Changing an antibody Fv against phosphoribosyl-AMP cyclohydrolase

The target is phosphoribosyl-AMP cyclohydrolase: MNIPGIAYNADGLVPCIVQDADTLEVLMMAWMSEESLALTLERGETVFWSRSRRELWHKGATSGNVQKLVELRYDCDADTLLALVHPAGPACHTGERTCFYRAFPR

The starting antibody Fv, numbered sequentially along each chain, is: VH: QVQLQESGPGLVKPSQTLSLTCSFSGFSSSSSFQGVGWIRQPSGKGLEWLAHILSSGNTNYNPSLKSRLTISKDTSKNQVSLKITSVTAADTAVYFCAHGLYSSLYLDYWGQGTLVTVSS VL: DIQMTQSTSSLSASVGDRVTITCRASQSIDGMLNWYQQKPGKAVKLLIYYTDNLESGVPSRFSGSGSGTDYTLTISSLQQEDFATYFCQQFRSSLRTFGQGTKLEIK

This is the structural model for those sequences.
Amino acid sequence: MNIPGIAYNADGLVPCIVQDADTLEVLMMAWMSEESLALTLERGETVFWSRSRRELWHKGATSGNVQKLVELRYDCDADTLLALVHPAGPACHTGERTCFYRAFPR
Amino acid sequence: QVQLQESGPGLVKPSQTLSLTCSFSGFSSSSSFQGVGWIRQPSGKGLEWLAHILSSGNTNYNPSLKSRLTISKDTSKNQVSLKITSVTAADTAVYFCAHGLYSSLYLDYWGQGTLVTVSS
Amino acid sequence: DIQMTQSTSSLSASVGDRVTITCRASQSIDGMLNWYQQKPGKAVKLLIYYTDNLESGVPSRFSGSGSGTDYTLTISSLQQEDFATYFCQQFRSSLRTFGQGTKLEIK
């Protein structure tokens, strides 16, 4: 498997924006390590690195709300990822479709 | 076919530095080498993971041993090296190197192991 | 640290038996577990990766299962060449840890 030269930060992590491949709605953002990126590509489902738990996090492994990978892109500096996915369920632990359901007042 | 072979000194005196080399070959291209890990097994005991180094150069160490371990690679020679400083009898073990698939998640090919004895 | 426990250190069985070897993690590992076979005088062999994926060249009598903290390796019909020590290993955390091993002895 050929993985592009991703520019991980000082903690060995890269941010990943997760977007619905059909609606283009931004679902969530999380962090990937080199290992979680490799595992995401191998399994075809998003796997993140949990900074607070210091462990791999297979999104939806328990709940069934997995995010099936359609395409993984990186930006011009290779320091940010965009994962286009088909979500099997809500992206947010609150049950909301996206984690970005609250807004600042107008 | 992927092959790994460990080489080491066999016998090391206490307080010295143990140096091990893993020579590897048989990868179809540089993109299929993803990482090398070191694992040891004291006689009659289980396996203890020591460290790995990825093709990117990123390293990870067993935290209980981190202050004594240094892992490095020389891709021009297809070699990975491990150094363990200030050895004691507790460092007597068979030392294995292994290739790590998907950034060292799965240790898919192992060497045969090399015995290192720490004794006066 | 995530500790891996193989409660049975030695297991005896006859050729043709169905054998299960268990492995328990001290916390959930979400299936991030591999199985290895170690025979005297031979290189350690990866059998199963990520709970239940059979490595290339491994006989189909080997299978894996489990979730959360509890995982098993199954040999559906034991063969003479399956005499070995079997280790589980988690990769959820950056510190890889192995179970202490289960030695399978053929009666």
């Amino acid at each position: 498997m050929n993985i592009p030269g991703i520019a991980y930060n000082a903690d060995g992590l890269v941010p990943c924006i997760v977007q619905d491949a059909d609606t283009l709605e931004v679902l969530m953002m999380a962090w990937m390590s080199e290992e979680s990126l490799a595992l995401t590509l191998e399994r075809g489902e998003t796997v993140f690195w949990s900074r607070s738990r210091r462990e791999l996090w297979h999104k939806g492994a328990t709940s069934g709300n997995v995010q099936k990978l359609v395409e993984l892109r990186y930006d011009c500096d290779a320091d940010t990822l965009l994962a286009l996915v088909h979500p099997a369920g809500p992206a947010c632990h609150t049950g909301e479709r996206t984690c970005f359901y609250r807004a600042f007042p107008r | 076919q992927v092959q790994l072979q460990e080489s080491g000194p066999g016998l090391v005196k206490p307080s010295q530095t143990l140096s091990l080399t893993c020579s590897f070959s048989g990868f179809s291209s540089s993109s299929s080498f993803q990482g090398v890990g070191w694992i040891r097994q004291p006689s009659g005991k289980g396996l203890e993971w020591l460290a790995h180094i990825l093709s990117s150069g990123n390293t990870n160490y067993n935290p209980s041993l981190k202050s004594r371990l240094t892992i490095s690679k020389d891709t021009s020679k297809n070699q990975v090296s491990l150094k363990i400083t200030s050895v004691t009898a507790a460092d007597t073990a068979v030392y294995f190197c292994a290739h790590g698939l998907y950034s060292s998640l799965y240790l898919d090919y192992w060497g045969q192991g090399t015995l290192v004895t720490v004794s006066s | 640290d995530i500790q891996m426990t193989q409660s049975t250190s030695s297991l005896s069985a006859s050729v043709g038996d169905r054998v299960t070897i268990t492995c328990r993690a001290s916390q959930s590992i979400d299936g991030m577990l591999n199985w290895y076979q170690q025979k005297p005088g031979k290189a350690v062999k990866l059998l199963i990766y990520y709970t239940d994926n059979l490595e290339s060249g491994v006989p189909s009598r080997f299978s894996g299962s489990g979730s959360g903290t509890d995982y098993t390796l199954t040999i559906s019909s034991l063969q003479q060449e399956d005499f070995a020590t079997y280790f589980c290993q988690q990769f959820r955390s950056s510190l890889r840890t192995f179970g202490q091993g289960t030695k399978l002895e053929i009666k």

Every structure here is modelled, and each effect on binding comes from a calculation on the interface rather than an experiment.

Q: Heavy L54, in CDR-H2, rests against E34 on a target helix. What does heavy L54R do?

A: It is predicted to be harmless, but no improvement, so the starting design remains the parent, the best design so far on which each mutant is built. The arginine forms salt bridges with target E34 and E35. The cost of taking these charges out of water may cancel their attraction.

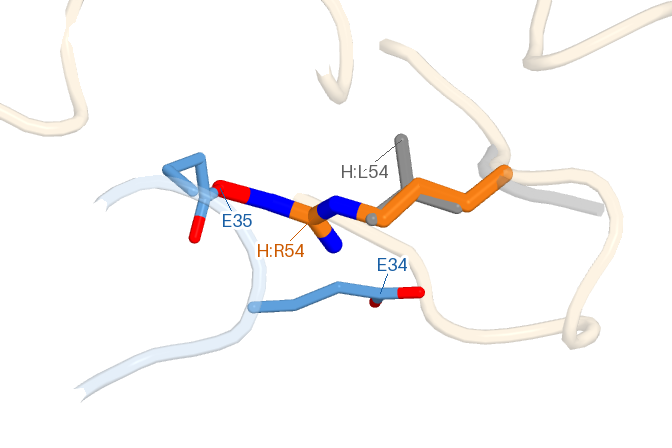
Heavy L54R is shown by target E34 and E35, with the old side chain gray, the new one orange and target residues blue. Only one of the repeated predictions is pictured each time, with dashes for its possible hydrogen bonds; only those that persist from model to model count as bonds in the text.

Q: Light F91, in CDR-L3, just grazes target L39 and L56. How does light F91M fare?

A: This change is predicted to be harmless, and the parent stays. Methionine brushes only target L56. Such marginal contact probably leaves little to choose between these hydrophobic side chains.

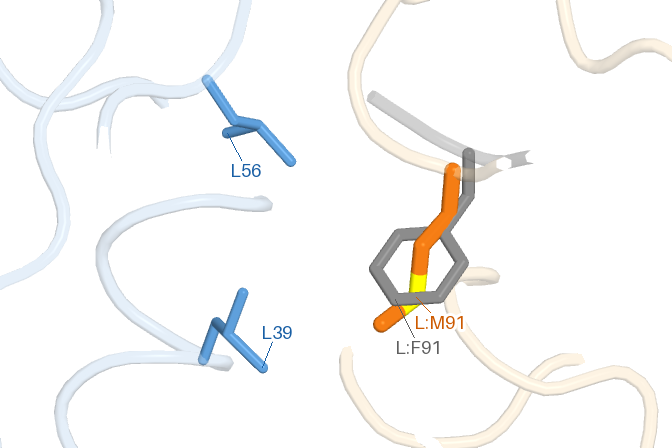
Light F91M is shown with target L39 and L56.

Q: Heavy S103, in CDR-H3, lies against target E34 and E35. Light R92, in CDR-L3, meets a target strand, forming a salt bridge with E55 and hydrogen bonds with the L56 backbone. What follows from heavy S103Y with light R92D?

A: The pair is predicted to be harmful and is dropped. No reliable bound structure emerges. Aspartate could repel target E55, or tyrosine could crowd the helix, but their effects cannot be separated.

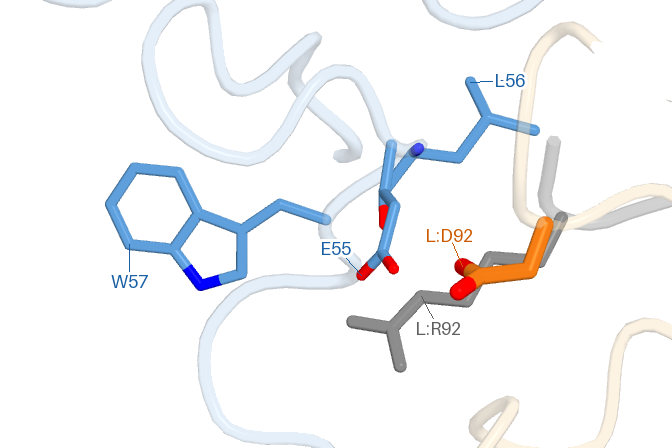
Light R92D appears beside target E55, L56 and W57.

Q: Heavy Y102, in CDR-H3, touches target M1, A38 and E42. What if heavy Y102F removes its hydroxyl?

A: The removal is predicted to be harmless and is not carried forward. The ring still meets target A38 and E42, though no longer M1, suggesting that the hydroxyl adds little.

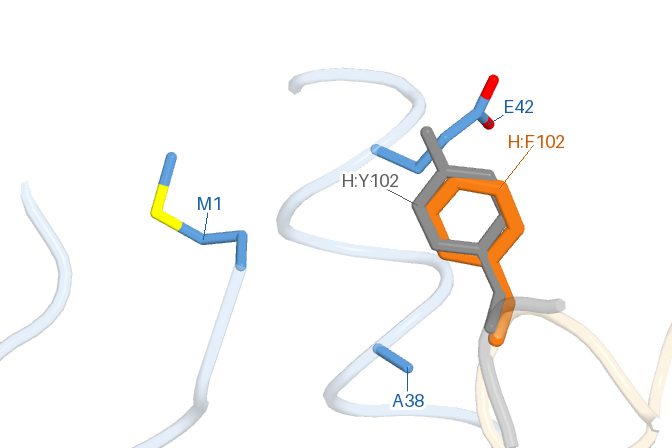
Heavy Y102F is drawn with target M1, A38 and E42.

Q: In CDR-H3, heavy S103 contacts target E34 and E35, and heavy L105 contacts target E35 and L39. What do heavy S103D and L105D do together?

A: They are predicted to be very harmful and are discarded. The model cannot place this mutant with confidence. Negative charges facing an acidic helix are a likely cause, perhaps along with losing leucine's hydrophobic contact.

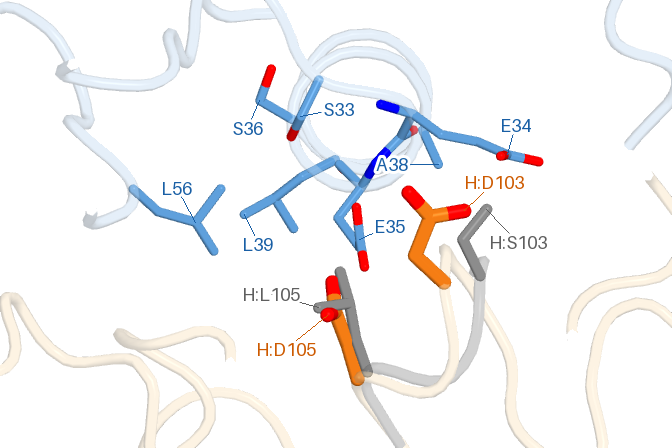
Heavy S103D and L105D are overlaid on the parent's pose near target E34, E35 and L39.

Q: Light N53, in CDR-L2, skims target R43, while light R92 pairs with target E55 and bonds to the L56 backbone. What about light N53K with R92L?

A: Together they are predicted to be harmless, leaving the parent in place. Lysine brings a like charge close to target R43. Leucine gives up the salt bridge but lies against target E55 and L56, keeping the bond between backbones. Position 92 may not need a charge.

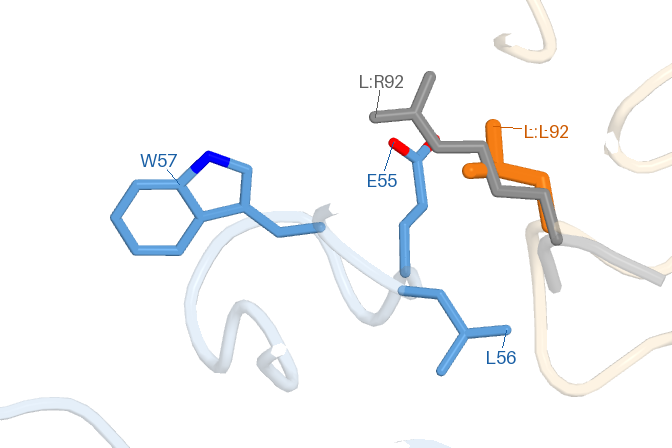
Light R92L is shown with target E55, L56 and W57.

Q: Light M32, in CDR-L1, leans on target L56. What comes of light M32D?

A: It is predicted to be very harmful, and the parent keeps methionine. The mutant's binding arrangement is uncertain, but a short, charged side chain is probably a poor partner for the target's leucine.

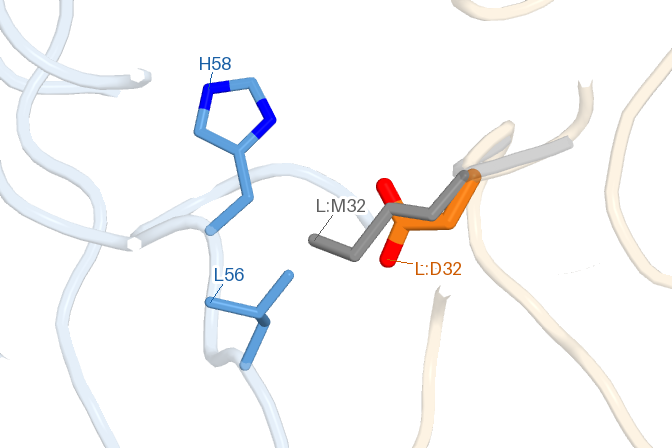
Light M32D appears with target L56 and H58.

Q: Heavy S56, in CDR-H2, hydrogen-bonds to target E34. How does heavy S56I turn out?

A: Isoleucine is predicted to be very harmful and is set aside. There is no dependable model of its contacts. Its side chain cannot donate a hydrogen bond, and its branched bulk may not fit.

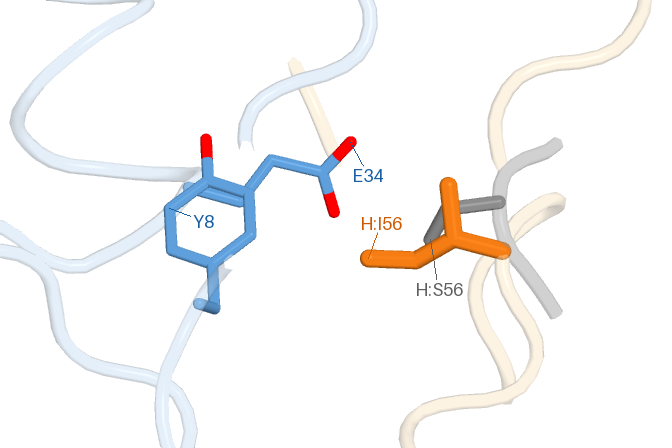
Heavy S56I is drawn beside target Y8 and E34.

Q: Heavy L105 sits against target E35 and L39. What happens when heavy L105V shortens it?

A: The change is predicted to be harmless, and the parent stands. Valine reaches the same residues, so a smaller hydrophobic side chain seems sufficient.

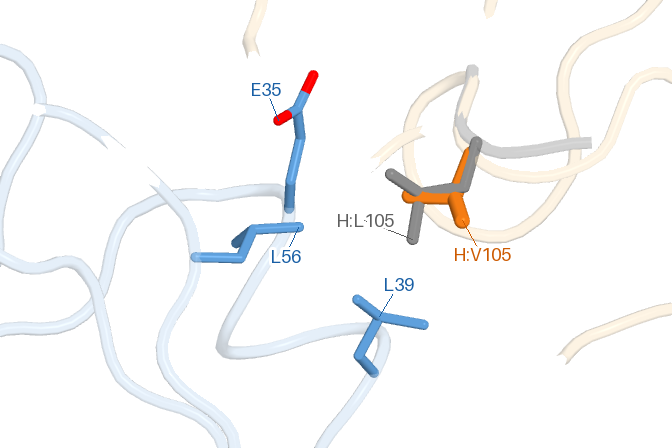
Heavy L105V is shown with target E35, L39 and L56.

Q: Back at heavy S56, with its hydrogen bond to target E34, what does heavy S56D do?

A: Aspartate is predicted to be harmful, so serine stays. The complex is too uncertain to read, but aspartate would plausibly repel target E34. Like isoleucine, it lacks serine's hydrogen-bond donor.

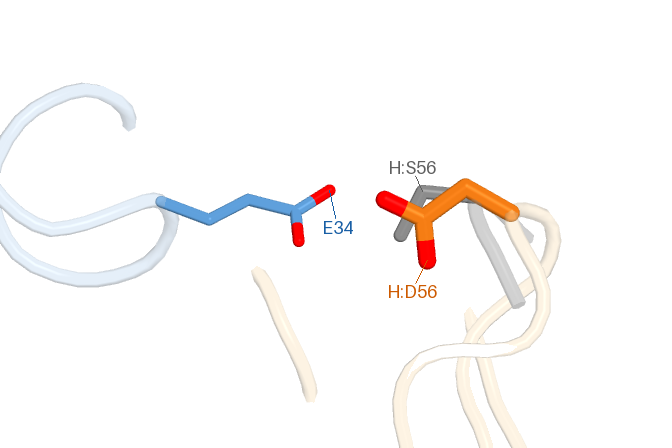
Heavy S56D appears next to target E34.

Q: Heavy L54 contacts target E34, and light S94, in CDR-L3, only just reaches target W49. What is the effect of heavy L54I with light S94I?

A: The combination is predicted to be harmless and is not adopted. Heavy I54 still meets target E34 and light I94 settles against target W49, while heavy S103 loses contact with target E34. Gain and loss may offset each other.

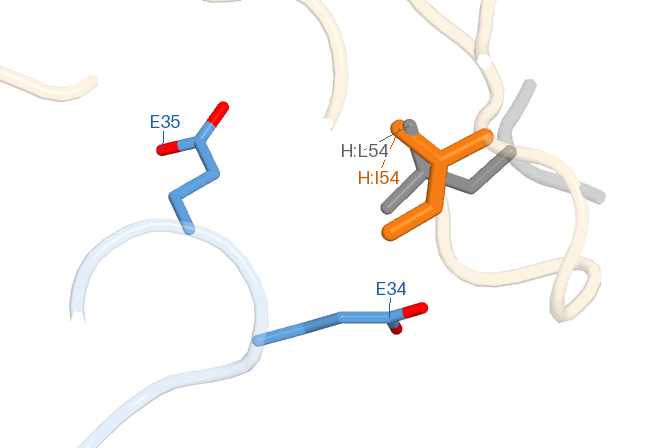
Heavy L54I is drawn with target E34 and E35.

Q: Light R92 lies along target E55, pairs with its charge and bonds to the L56 backbone. What if light R92G removes the side chain?

A: This is predicted to be very harmful, and the mutant is dropped. It has no trustworthy modelled placement. Since leucine is tolerated alongside light N53K, lost packing or a floppier loop is a likelier cause than lost charge.

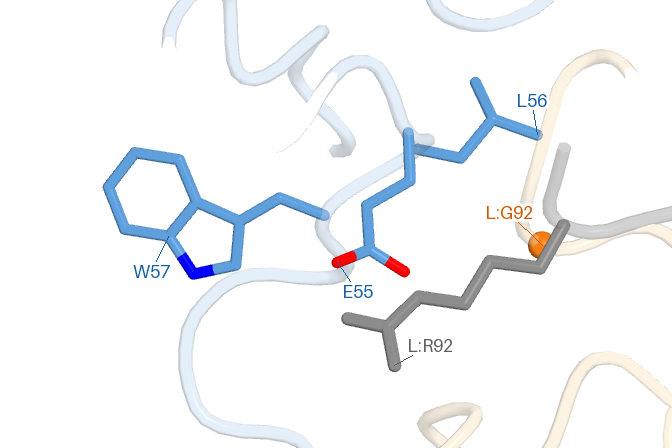
Light R92G is shown by target E55, L56 and W57.

Q: Take the same light R92, with its contacts to target E55 and L56. How does light R92Q compare?

A: It is predicted to be helpful, and this mutant becomes the parent. Glutamine loses the salt bridge but still rests on target E55 and keeps the hydrogen bonds to the L56 backbone. Elsewhere, light M32 gains contact with target W57, and heavy N58 loses its bond to target E34. A neutral amide may satisfy the strand at a lower cost in shed water and lost flexibility than arginine.

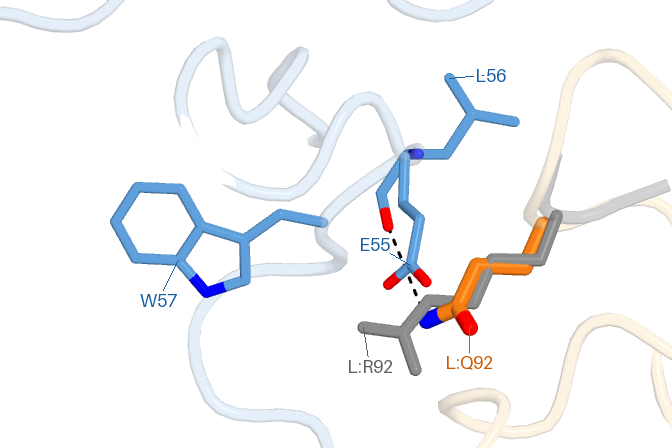
Light R92Q appears with target E55, L56 and W57.

Q: Heavy L54 touches target E34, while heavy Y106, in CDR-H3, lies against target E42 and hydrogen-bonds to it. What do heavy L54Y and Y106R bring?

A: They are predicted to be harmless, so the parent still carries only light R92Q. Heavy Y54 contacts and hydrogen-bonds to target E35, heavy R106 forms a salt bridge with target E42, and light M32 parts from target W57. This looks like an even trade of interactions.

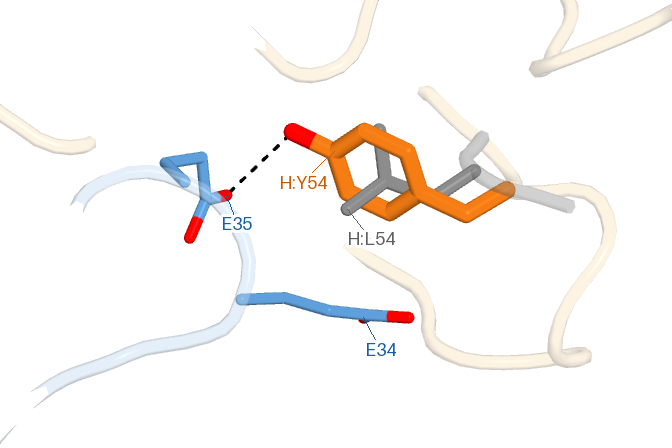
Heavy L54Y is shown beside target E34 and E35.

Q: Heavy Y102 meets target M1, A38 and E42, and light Q92 meets target E55 and the L56 backbone. What results from heavy Y102N with light Q92Y?

A: These changes are predicted to be harmful, and neither is kept. Asparagine touches target A38 and hydrogen-bonds to E42. The new tyrosine bonds to target E55 and keeps the link between backbones, but glutamine's additional bond to target L56 is gone.

Light M32 shifts from target W57 and H58 toward L39, and light Y50 loses a hydrogen bond to target H58. Heavy N58 regains target E34, and light S94 meets target W49. A looser hold on the strand may outweigh these gains, though neither change can be blamed alone.

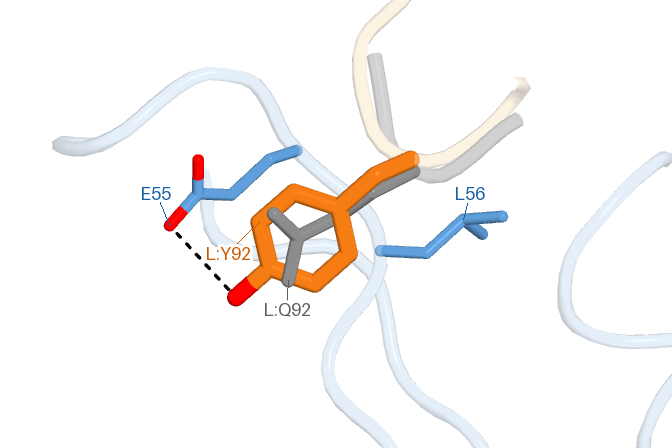
Light Q92Y is drawn with target E55 and L56.

Q: Heavy L54 rests on target E34, and heavy Y102 on target M1, A38 and E42. What about heavy L54K with Y102L?

A: The pair is predicted to be very helpful and joins light R92Q in a new parent. Lysine forms salt bridges with target E34 and E35, and leucine moves against the same glutamates. Heavy S103 gains a hydrogen bond to target E35, and light D30 gains contact with target H58. Heavy S56 loses its bond to target E34, and light R96 its salt bridge to target E35.

Charge pairing and close packing may reinforce each other on this helix. Neither change is tested alone, and heavy L54R makes the same salt bridges without a predicted gain, so those bridges alone do not explain the result.

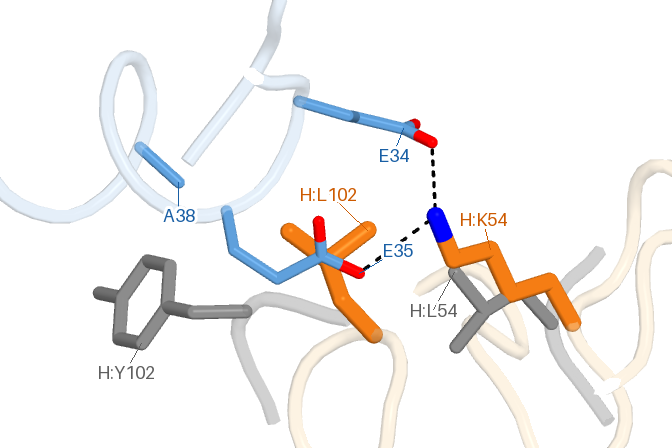
Heavy L54K and Y102L are shown near target E34, E35 and A38, with the earlier binder overlaid on the mutant's pose.

Q: Light Y50, in CDR-L2, lies against target L39 and R43 and hydrogen-bonds to target H58. What does light Y50L do?

A: Leucine is predicted to be very harmful here, so tyrosine stays. Of those partners it keeps only target L39. Heavy L102 also loses target E35, and heavy Y106 loses target E42. By spanning helix and strand, tyrosine may help seat both antibody chains.

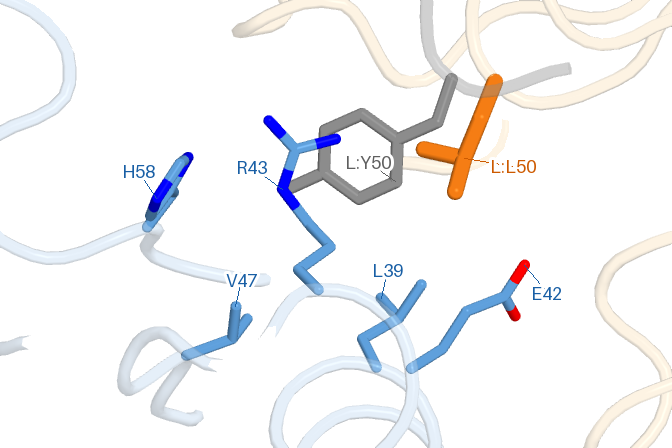
Light Y50L appears with target L39, E42, R43, V47 and H58.

The best design overall carries heavy L54K, heavy Y102L and light R92Q. It is predicted to bind far better than the start, with a confidently modelled interface. Its sequence is: VH: QVQLQESGPGLVKPSQTLSLTCSFSGFSSSSSFQGVGWIRQPSGKGLEWLAHIKSSGNTNYNPSLKSRLTISKDTSKNQVSLKITSVTAADTAVYFCAHGLLSSLYLDYWGQGTLVTVSS VL: DIQMTQSTSSLSASVGDRVTITCRASQSIDGMLNWYQQKPGKAVKLLIYYTDNLESGVPSRFSGSGSGTDYTLTISSLQQEDFATYFCQQFQSSLRTFGQGTKLEIK

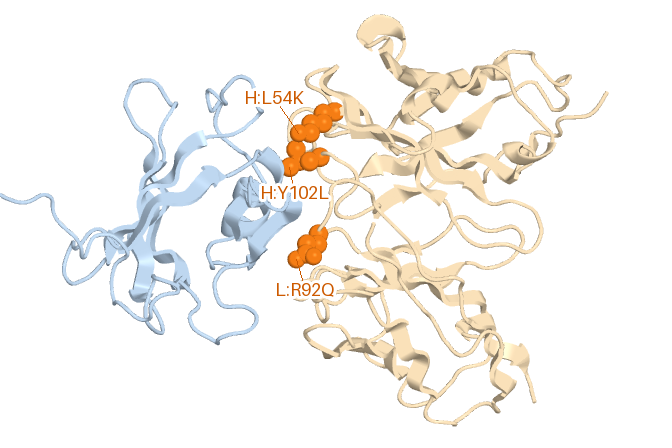
The whole complex is shown with the target pale blue, the binder pale orange and side chains that differ from the start as orange spheres.

Against the target's acidic helix, the predictions favor lysine at heavy 54 together with leucine at heavy 102, both facing target E34 and E35. Around them, the favored design has a small hydrogen-bond donor at heavy 103, a hydrophobic leucine at heavy 105, where valine is also tolerated, and a polar partner for target E42 at heavy 106. Serine is preferred among the residues tried at heavy 56, although its hydrogen bond is absent from the final model.

Along the target strand from E55 to H58, the predictions favor neutral glutamine at light 92 to bond with the backbone, hydrophobic methionine at light 32, and tyrosine at light 50 to link strand and helix. They argue against aspartate at light 32, aspartate or isoleucine at heavy 56, paired aspartates at heavy 103 and 105, glycine at light 92 and leucine at light 50. An added salt bridge does not by itself ensure better predicted binding.